The binder, an antibody Fv, covers a patch of bacterial phosphoglycerate mutase made of charged helix faces, neighboring loops and a little exposed strand. All structures and outcomes here are computational predictions, and none has been measured experimentally.

Target: MASLIFLTHPEVVIDPDRPVPEWPLNATGRARMERFAERLADRDVSAVYASTERKAMDGAAIVAERLGLSYDTDEALGENDRSSTGFIAPPEFWDVVREFFGNPHESIRGWERAIDAQTRIVNAVSRILREDETSGDIVVVSHGGVGCLLTAHLQKVEIGRESRPSHPGGGCFIRIDRDTFALTQDWRTIEDGFVS

Starting design: VH: QVQLVQSGAEVKKPGASVKVSCKASGYTSTSSLMHWVRQAPGQRLEWMGWINFKYNATKYSQKFQGRVTITRDTSASTAYMELSSLRSEDTAVYYCAGVDRDYGHRMYFDYWGQGTLVTVSS VL: DIQMTQSPSTLSASVGDRVTITCRASQSVRHRLAWYQQKPGKAPKLLIYDASTLQSGVPSRFSGSGSGTEFTLTISSLQPDDFATYYCQQVYGKVKTFGQGTKVEIK

Folding the sequences together gives this model.
Amino acid sequence: MASLIFLTHPEVVIDPDRPVPEWPLNATGRARMERFAERLADRDVSAVYASTERKAMDGAAIVAERLGLSYDTDEALGENDRSSTGFIAPPEFWDVVREFFGNPHESIRGWERAIDAQTRIVNAVSRILREDETSGDIVVVSHGGVGCLLTAHLQKVEIGRESRPSHPGGGCFIRIDRDTFALTQDWRTIEDGFVS
Amino acid sequence: QVQLVQSGAEVKKPGASVKVSCKASGYTSTSSLMHWVRQAPGQRLEWMGWINFKYNATKYSQKFQGRVTITRDTSASTAYMELSSLRSEDTAVYYCAGVDRDYGHRMYFDYWGQGTLVTVSS
Amino acid sequence: DIQMTQSPSTLSASVGDRVTITCRASQSVRHRLAWYQQKPGKAPKLLIYDASTLQSGVPSRFSGSGSGTEFTLTISSLQPDDFATYYCQQVYGKVKTFGQGTKVEIK
Repeated sequence: MASLIFLTHPEVVIDPDRPVPEWPLNATGRARMERFAERLADRDVSAVYASTERKAMDGAAIVAERLGLSYDTDEALGENDRSSTGFIAPPEFWDVVREFFGNPHESIRGWERAIDAQTRIVNAVSRILREDETSGDIVVVSHGGVGCLLTAHLQKVEIGRESRPSHPGGGCFIRIDRDTFALTQDWRTIEDGFVS
Repeated sequence: QVQLVQSGAEVKKPGASVKVSCKASGYTSTSSLMHWVRQAPGQRLEWMGWINFKYNATKYSQKFQGRVTITRDTSASTAYMELSSLRSEDTAVYYCAGVDRDYGHRMYFDYWGQGTLVTVSS
Repeated sequence: DIQMTQSPSTLSASVGDRVTITCRASQSVRHRLAWYQQKPGKAPKLLIYDASTLQSGVPSRFSGSGSGTEFTLTISSLQPDDFATYYCQQVYGKVKTFGQGTKVEIK
């Protein structure tokens, strides 16, 4: 049964002097993606997609290179737009994220509204499922924020009530049935791998 | 600037095996993937498979049905393509081809070896 | 595997002619399509990638178009150096496949 594997990028180089979307994966994130790419090689993966953010493209490139595939990019797979603030250091960042999910119809500090980002990521994933003509698993490398928003939609719960990944560095995934657009596997770390 | 240098031409009898080498030189712009393509006289280019140097993983064209083995020697930056149970229709020029990593999501064959003629005759 | 079909198989043309070669994929390869030029006794040379992007150093008389399943290579004014065989290749799938080739010959 073929699925869409929605994967959040792992650890990045944090560089306050560069726009956040330009941050690449760091050595830890690359190593984690390389290990996960080996697990993906045991599956029938037929397509790879990424957002246009550097960290997602880095992750998709690692997967694609291991599998001998090219990958496609789609700006609509990006994180909620946070360009109004740029980098926000923890712990303040997490306060803003909580406010974002707690007030989905409000623009928090000029960020893209959670409801708008949810509509965008649901539409982007739906479009991939509709238009991809391959028959195997699809890998989508995207982001934790929109991943949670997508999960809320798939679980049919209010934004903020969804299942959430537990790994602080990212590198978590859900599985979605290609035919039904149903959540078939809740969040797991890429280290935990696939449930048979 | 990447260069791919292949071993020299070979003449083989039906039923034998041939092993063609491809040595990559030049720094950092080569991806981990090395492809093999052959071309019989007057015929089209025919993809045979690839090896990933980093993972030592391979993928083969279904046509070559267990007759092809692609291997690597990472210390020598060299890939090998071995084709067994040779037939006269295996007479061809065999190429290795590499992908430029600097373009990220590109998988096009930017670099080609000079080709190795393998002649299979009784 | 994704099958690639070129037409025509052979094309006779004169210097200065506009030449058009088509390539059809058995399923969508999106824009993941390349064109190569090959002269006798030589390795193929990448001309166009991502369906329409000209490789560095390739003359501007070469252009590519299309997406999905239908692609075209055009030479706007054929030059003596352009008599060669042209191949399309898809790189969207795991198995990278070439078209059967189009030989452009002097008329």

Numbering runs sequentially along each chain, without an antibody numbering scheme. Binder residues are marked heavy-chain or light-chain; unmarked residues are the target's. The incumbent is the best design so far.

## Trial 1

What's the likely effect of heavy-chain S32->R / light-chain Y92->F? The serine, in CDR-H1, hydrogen-bonds to E65 through backbone and side chain. The tyrosine, in CDR-L3, hydrogen-bonds to D132 and rests against T134.

Result: Likely a loss in binding, so the starting design stays. Phenylalanine keeps only the T134 contact. Arginine merely grazes E65, perhaps being too long for this close approach.

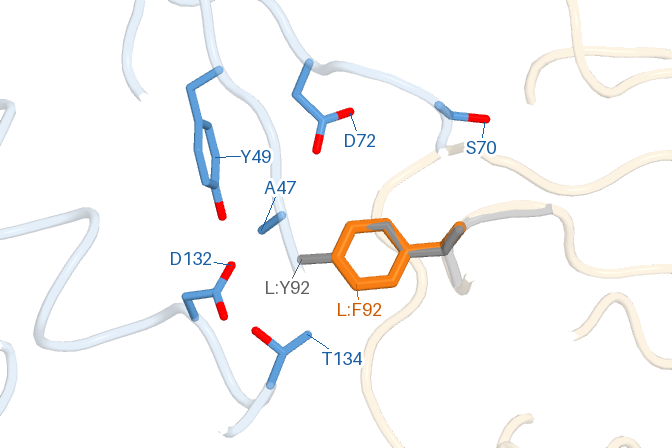
Light-chain Y92->F near D132 and T134, with the old side chain gray, the new one orange and target residues blue. Each close-up shows one of several predicted models, with close polar atoms joined by dashes; the text goes by what most predictions agree on, which may be fewer bonds.

## Trial 2

Is predicted binding impaired by heavy-chain S32->N / light-chain Y92->F, which replaces the same partners of E65, D132 and T134?

Result: Not at all; predicted binding is enhanced, and both replacements carry forward. Asparagine keeps both E65 hydrogen bonds and adds packing. Only heavy-chain position 32 differs from trial 1, suggesting that a compact polar group suits it better than arginine.

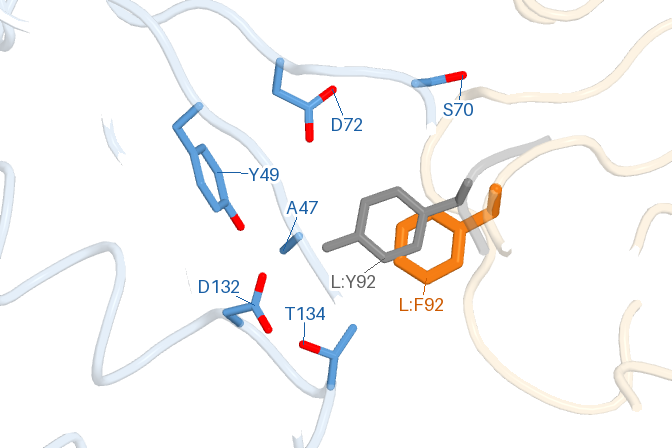
Light-chain Y92->F beside Y49, D132 and T134.

## Trial 3

Is the heavy-chain Y55->F variant predicted to bind more tightly than the incumbent? This CDR-H2 tyrosine lies against E38 and R66.

Result: Yes, more tightly in the prediction, and it becomes the incumbent. Phenylalanine touches both, plus E34. The ring probably rests on the hydrocarbon stems of these charged residues, where a hydroxyl without a target partner offers little.

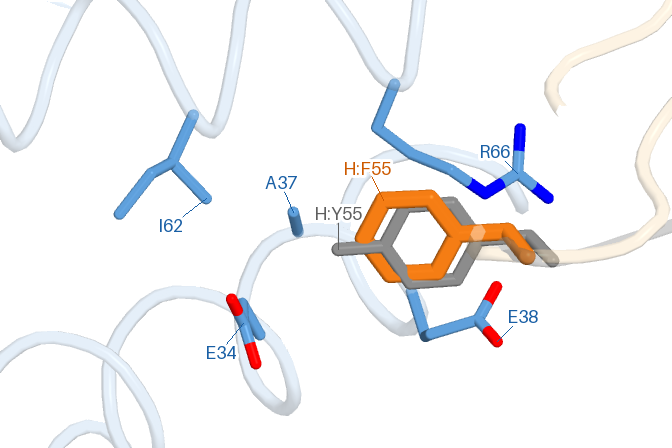
Heavy-chain Y55->F among E34, E38 and R66.

## Trial 4

What's the likely effect of heavy-chain H105->Q / light-chain F92->L? The CDR-H3 histidine leans on Y71, the phenylalanine on T134.

Result: Likely no real change in binding; the incumbent stays. Glutamine keeps the Y71 contact and adds a backbone hydrogen bond there, while leucine leaves T134 and only brushes L69. Gain and loss may cancel.

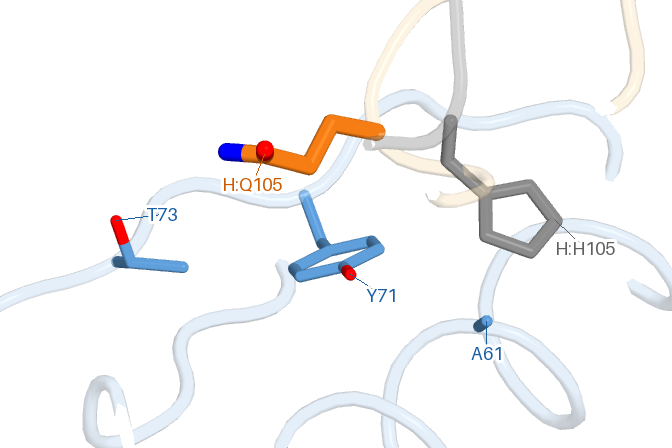
Heavy-chain H105->Q near A61 and Y71.

## Trial 5

Is modeled binding impaired by heavy-chain H105->T / light-chain R32->H? The histidine contacts Y71. The CDR-L1 arginine touches S70, hydrogen-bonds to the Y71 backbone and salt-bridges D72.

Result: No, it's predicted to improve, and both replacements are kept. Threonine hydrogen-bonds to S70; the new histidine touches S70 and hydrogen-bonds to D72. Heavy-chain G104 gains a backbone hydrogen bond to Y71, and heavy-chain R106 meets E65, though close to the positive R30. Together, the shorter side chains may let CDR-H3 settle better.

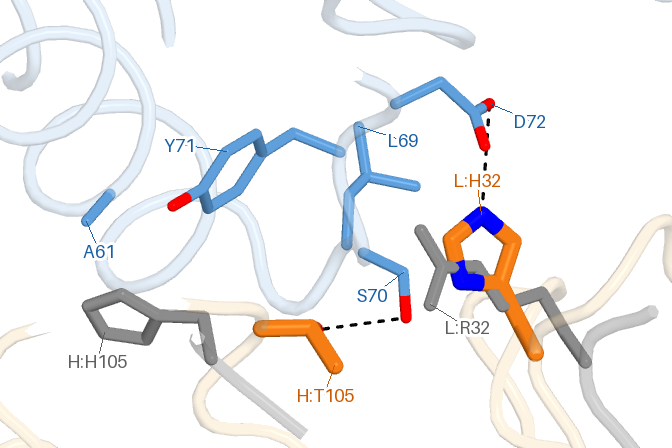
Light-chain R32->H / heavy-chain H105->T around S70, Y71 and D72.

## Trial 6

Is heavy-chain F55->Y / light-chain H32->R expected to give tighter binding than the incumbent? The phenylalanine covers E34, E38 and R66; the histidine contacts S70 and D72.

Result: No, modeled binding is far weaker, and the incumbent stands. Tyrosine touches the same residues and arginine regains its former contacts, but heavy-chain N32, G104 and T105 each lose a hydrogen bond. A restored salt bridge apparently cannot offset that disruption.

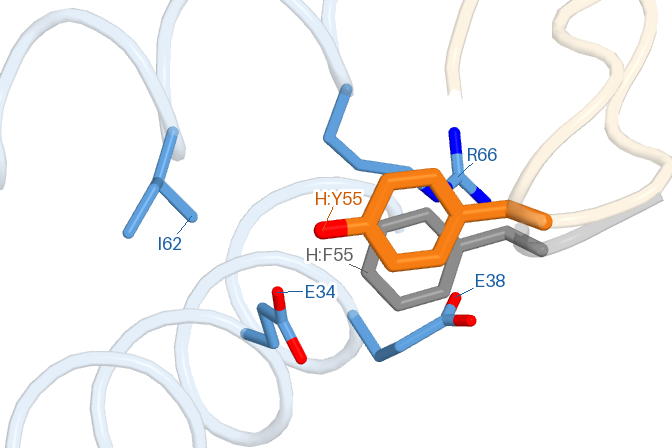
Heavy-chain F55->Y against E34, E38 and R66.

## Trial 7

What's the likely effect of heavy-chain N52->R / Y103->I? The CDR-H2 asparagine skims E65 and R66; the CDR-H3 tyrosine packs against R54 and hydrogen-bonds to it.

Result: Likely a large loss in binding; neither is kept. No reliable binding arrangement emerges, so contacts cannot explain it. Isoleucine lacks the hydrogen-bonding hydroxyl, and arginine might clash with R66.

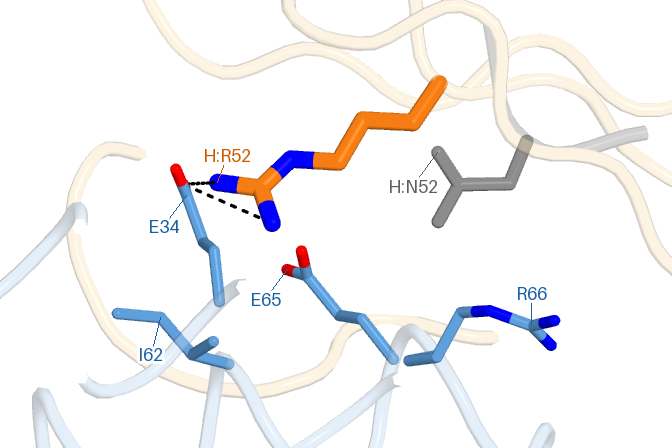
Heavy-chain N52->R near E65 and R66.

## Trial 8

Is computed binding impaired by heavy-chain L33->K / D102->Q? The CDR-H1 leucine presses on E65, while the CDR-H3 aspartate hardly reaches D58.

Result: Yes, severely in the prediction, and both are dropped. Lysine packs against E65 and hydrogen-bonds to its backbone without forming a salt bridge; glutamine finds no lasting partner. Heavy-chain N32 loses its backbone hydrogen bond and heavy-chain Y103 releases R54, suggesting that the loops shift.

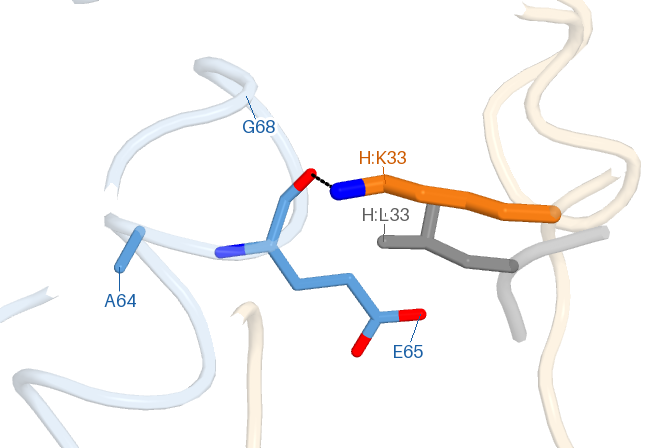
Heavy-chain L33->K beside A64, E65 and G68.

## Trial 9

Is the heavy-chain R106->N / light-chain K96->S variant predicted to bind more tightly? The CDR-H3 arginine salt-bridges E65 while sitting near R30. The CDR-L3 lysine hydrogen-bonds to the G68 backbone.

Result: No, far less tightly by prediction, leaving the incumbent unchanged. Asparagine makes only glancing contacts, and serine has no stable one. Losing both long, positive side chains probably outweighs any relief from repulsion by R30.

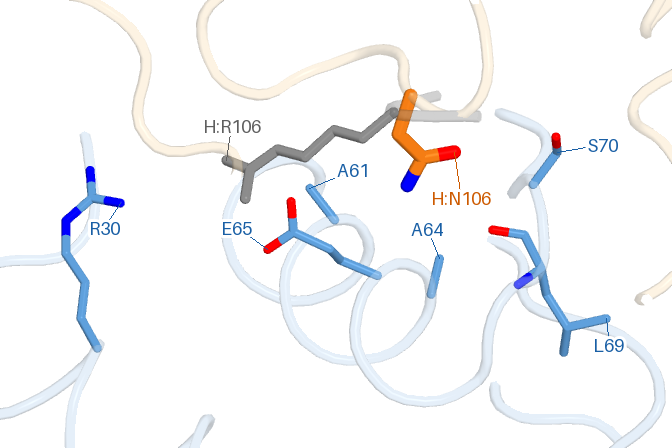
Heavy-chain R106->N near R30, A61 and E65.

## Trial 10

What's the likely effect of heavy-chain L33->Y alone, replacing the leucine that sits against E65?

Result: Likely a loss in binding, so leucine stays. Tyrosine keeps that contact and hydrogen-bonds to the E65 backbone, but heavy-chain N32, G104 and T105 each give up a hydrogen bond. As with lysine, a longer side chain seems to unsettle other contacts.

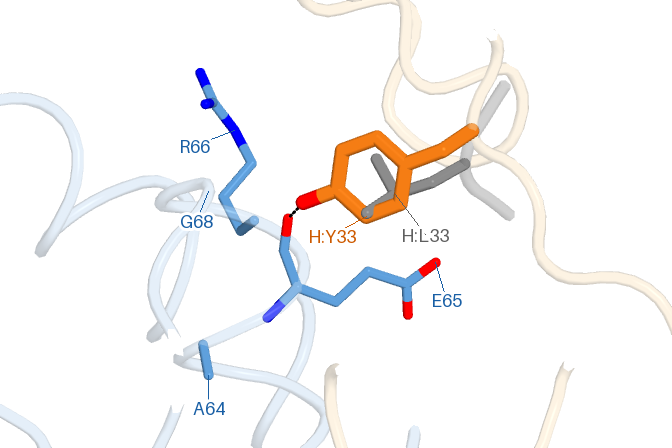
Heavy-chain L33->Y beside E65, R66 and G68.

## Trial 11

Is modeled binding impaired by heavy-chain S31->Y / light-chain K96->H? The CDR-H1 serine scarcely touches E65; the lysine reaches the G68 backbone.

Result: Yes, predicted binding falls sharply, and neither is kept. Tyrosine packs against E65, but histidine only grazes G68. The missing hydrogen bond is a plausible cause, though tyrosine may contribute.

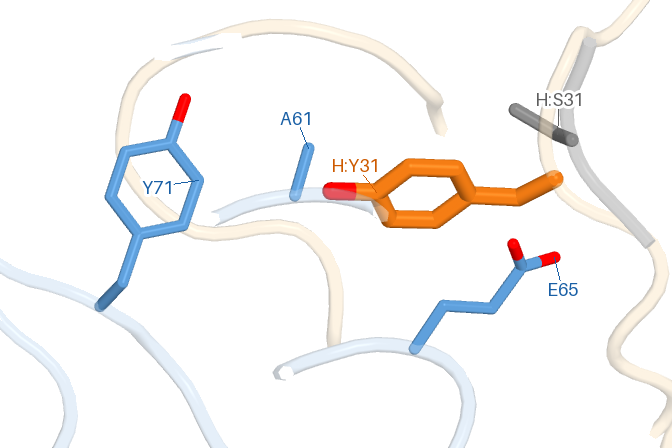
Heavy-chain S31->Y near A61, E65 and Y71.

## Trial 12

Is heavy-chain N32->R / light-chain H31->N predicted to tighten binding? The asparagine hydrogen-bonds to E65 through backbone and side chain; the CDR-L1 histidine just brushes D72.

Result: No, binding is expected to loosen, and the incumbent remains. The light-chain contact stays marginal. Arginine retains only the backbone bond to E65, and heavy-chain T105 leaves S70. As in trial 1, arginine appears to fit poorly despite its complementary charge.

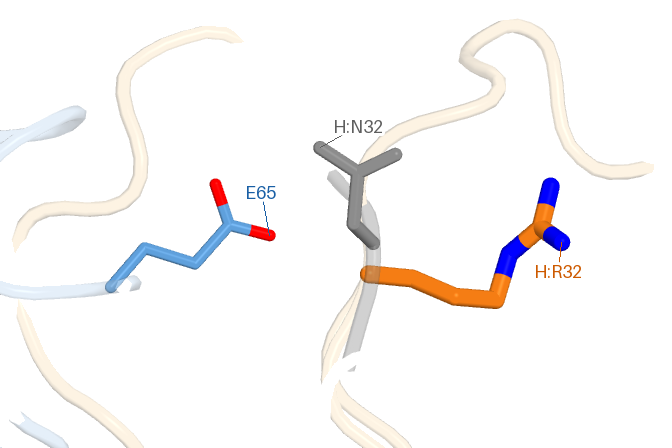
Heavy-chain N32->R next to E65.

## Trial 13

What's the likely effect of heavy-chain W50->Y / light-chain K96->S? The CDR-H2 tryptophan lies over G68, whose backbone accepts the lysine's hydrogen bond.

Result: Likely a loss in binding; both are discarded. Tyrosine still covers G68, but serine again loses touch, and heavy-chain Y103 no longer hydrogen-bonds to R54. The lysine's reach may matter, although it is never replaced alone.

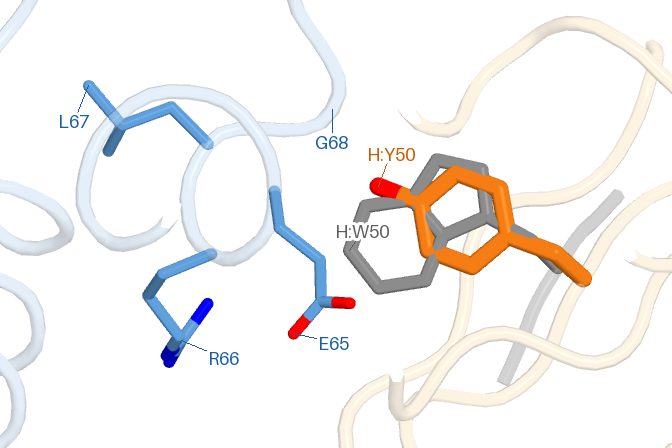
Heavy-chain W50->Y near L67 and G68.

## Trial 14

Is computed binding impaired by heavy-chain F55->H / light-chain R30->D? The phenylalanine spans E34, E38 and R66. The CDR-L1 arginine hydrogen-bonds to Y49 and salt-bridges D72 and D132.

Result: Yes, greatly, according to the prediction; neither carries forward. The modeled placement is too uncertain to read contacts. Aspartate would presumably repel the two target aspartates, and histidine offers a more polar ring.

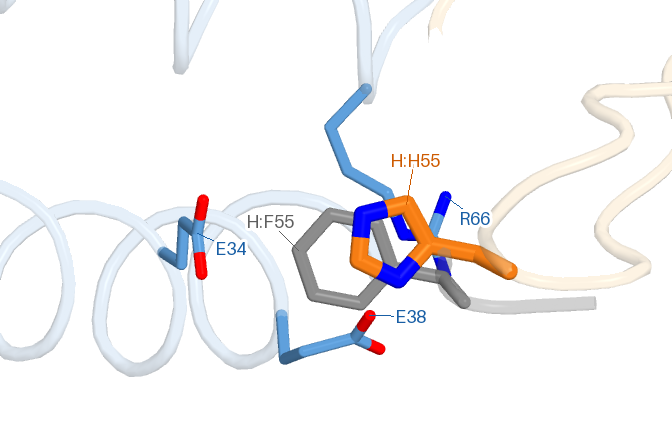
Heavy-chain F55->H among E34, E38 and R66.

## Trial 15

Is the heavy-chain T105->L / light-chain R30->Y variant expected to bind more tightly? The threonine hydrogen-bonds to S70; the arginine engages Y49, D72 and D132.

Result: No, much less tightly as modeled, and the incumbent holds. Leucine rests on Y71, while tyrosine hydrogen-bonds to the backbones of E131 and E133. These contacts probably cannot replace the lost salt bridges and CDR-H3 hydrogen bonds to R54, S70 and Y71.

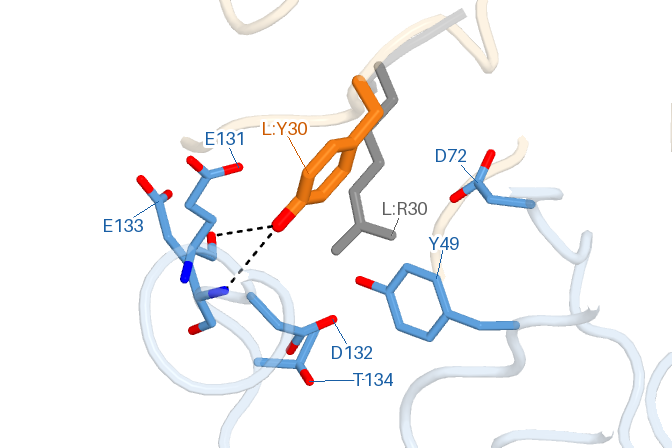
Light-chain R30->Y near Y49, D72, E131, D132 and E133.

## What this target wants

The best design carries heavy-chain S32->N / Y55->F / H105->T and light-chain R32->H / Y92->F. It is predicted to bind far better than the start, with a confidently modeled interface.

Final design: VH: QVQLVQSGAEVKKPGASVKVSCKASGYTSTSNLMHWVRQAPGQRLEWMGWINFKFNATKYSQKFQGRVTITRDTSASTAYMELSSLRSEDTAVYYCAGVDRDYGTRMYFDYWGQGTLVTVSS VL: DIQMTQSPSTLSASVGDRVTITCRASQSVRHHLAWYQQKPGKAPKLLIYDASTLQSGVPSRFSGSGSGTEFTLTISSLQPDDFATYYCQQVFGKVKTFGQGTKVEIK

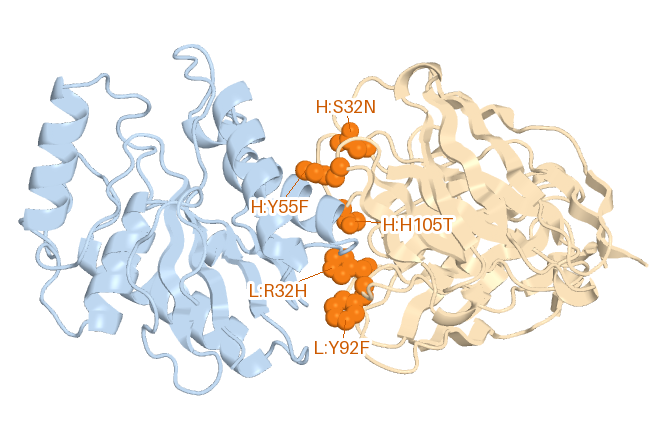
The final complex, with the target pale blue, the binder pale orange and changed side chains as orange spheres.

Along the helices, the predictions favor compact, polar heavy-chain N32 and nonpolar heavy-chain L33 at E65, with heavy-chain F55 laying a plain aromatic ring across E34, E38 and R66. From G68 to D72, they favor heavy-chain W50 for packing, and heavy-chain T105 with light-chain H32 as modestly sized hydrogen-bonding partners.

They also support keeping heavy-chain Y103 against R54, and long, positive side chains at heavy-chain R106 for E65, light-chain R30 for D72 and D132, and light-chain K96 for the G68 backbone. That evidence comes only from paired replacements. Heavy-chain K54 and light-chain K94 add salt bridges to E34 and D44 but are never replaced.

The predictions discourage arginine at heavy-chain 32, longer side chains at heavy-chain 33, removing the charge at light-chain 30 or 96, and gaining one contact at the expense of the surrounding hydrogen bonds.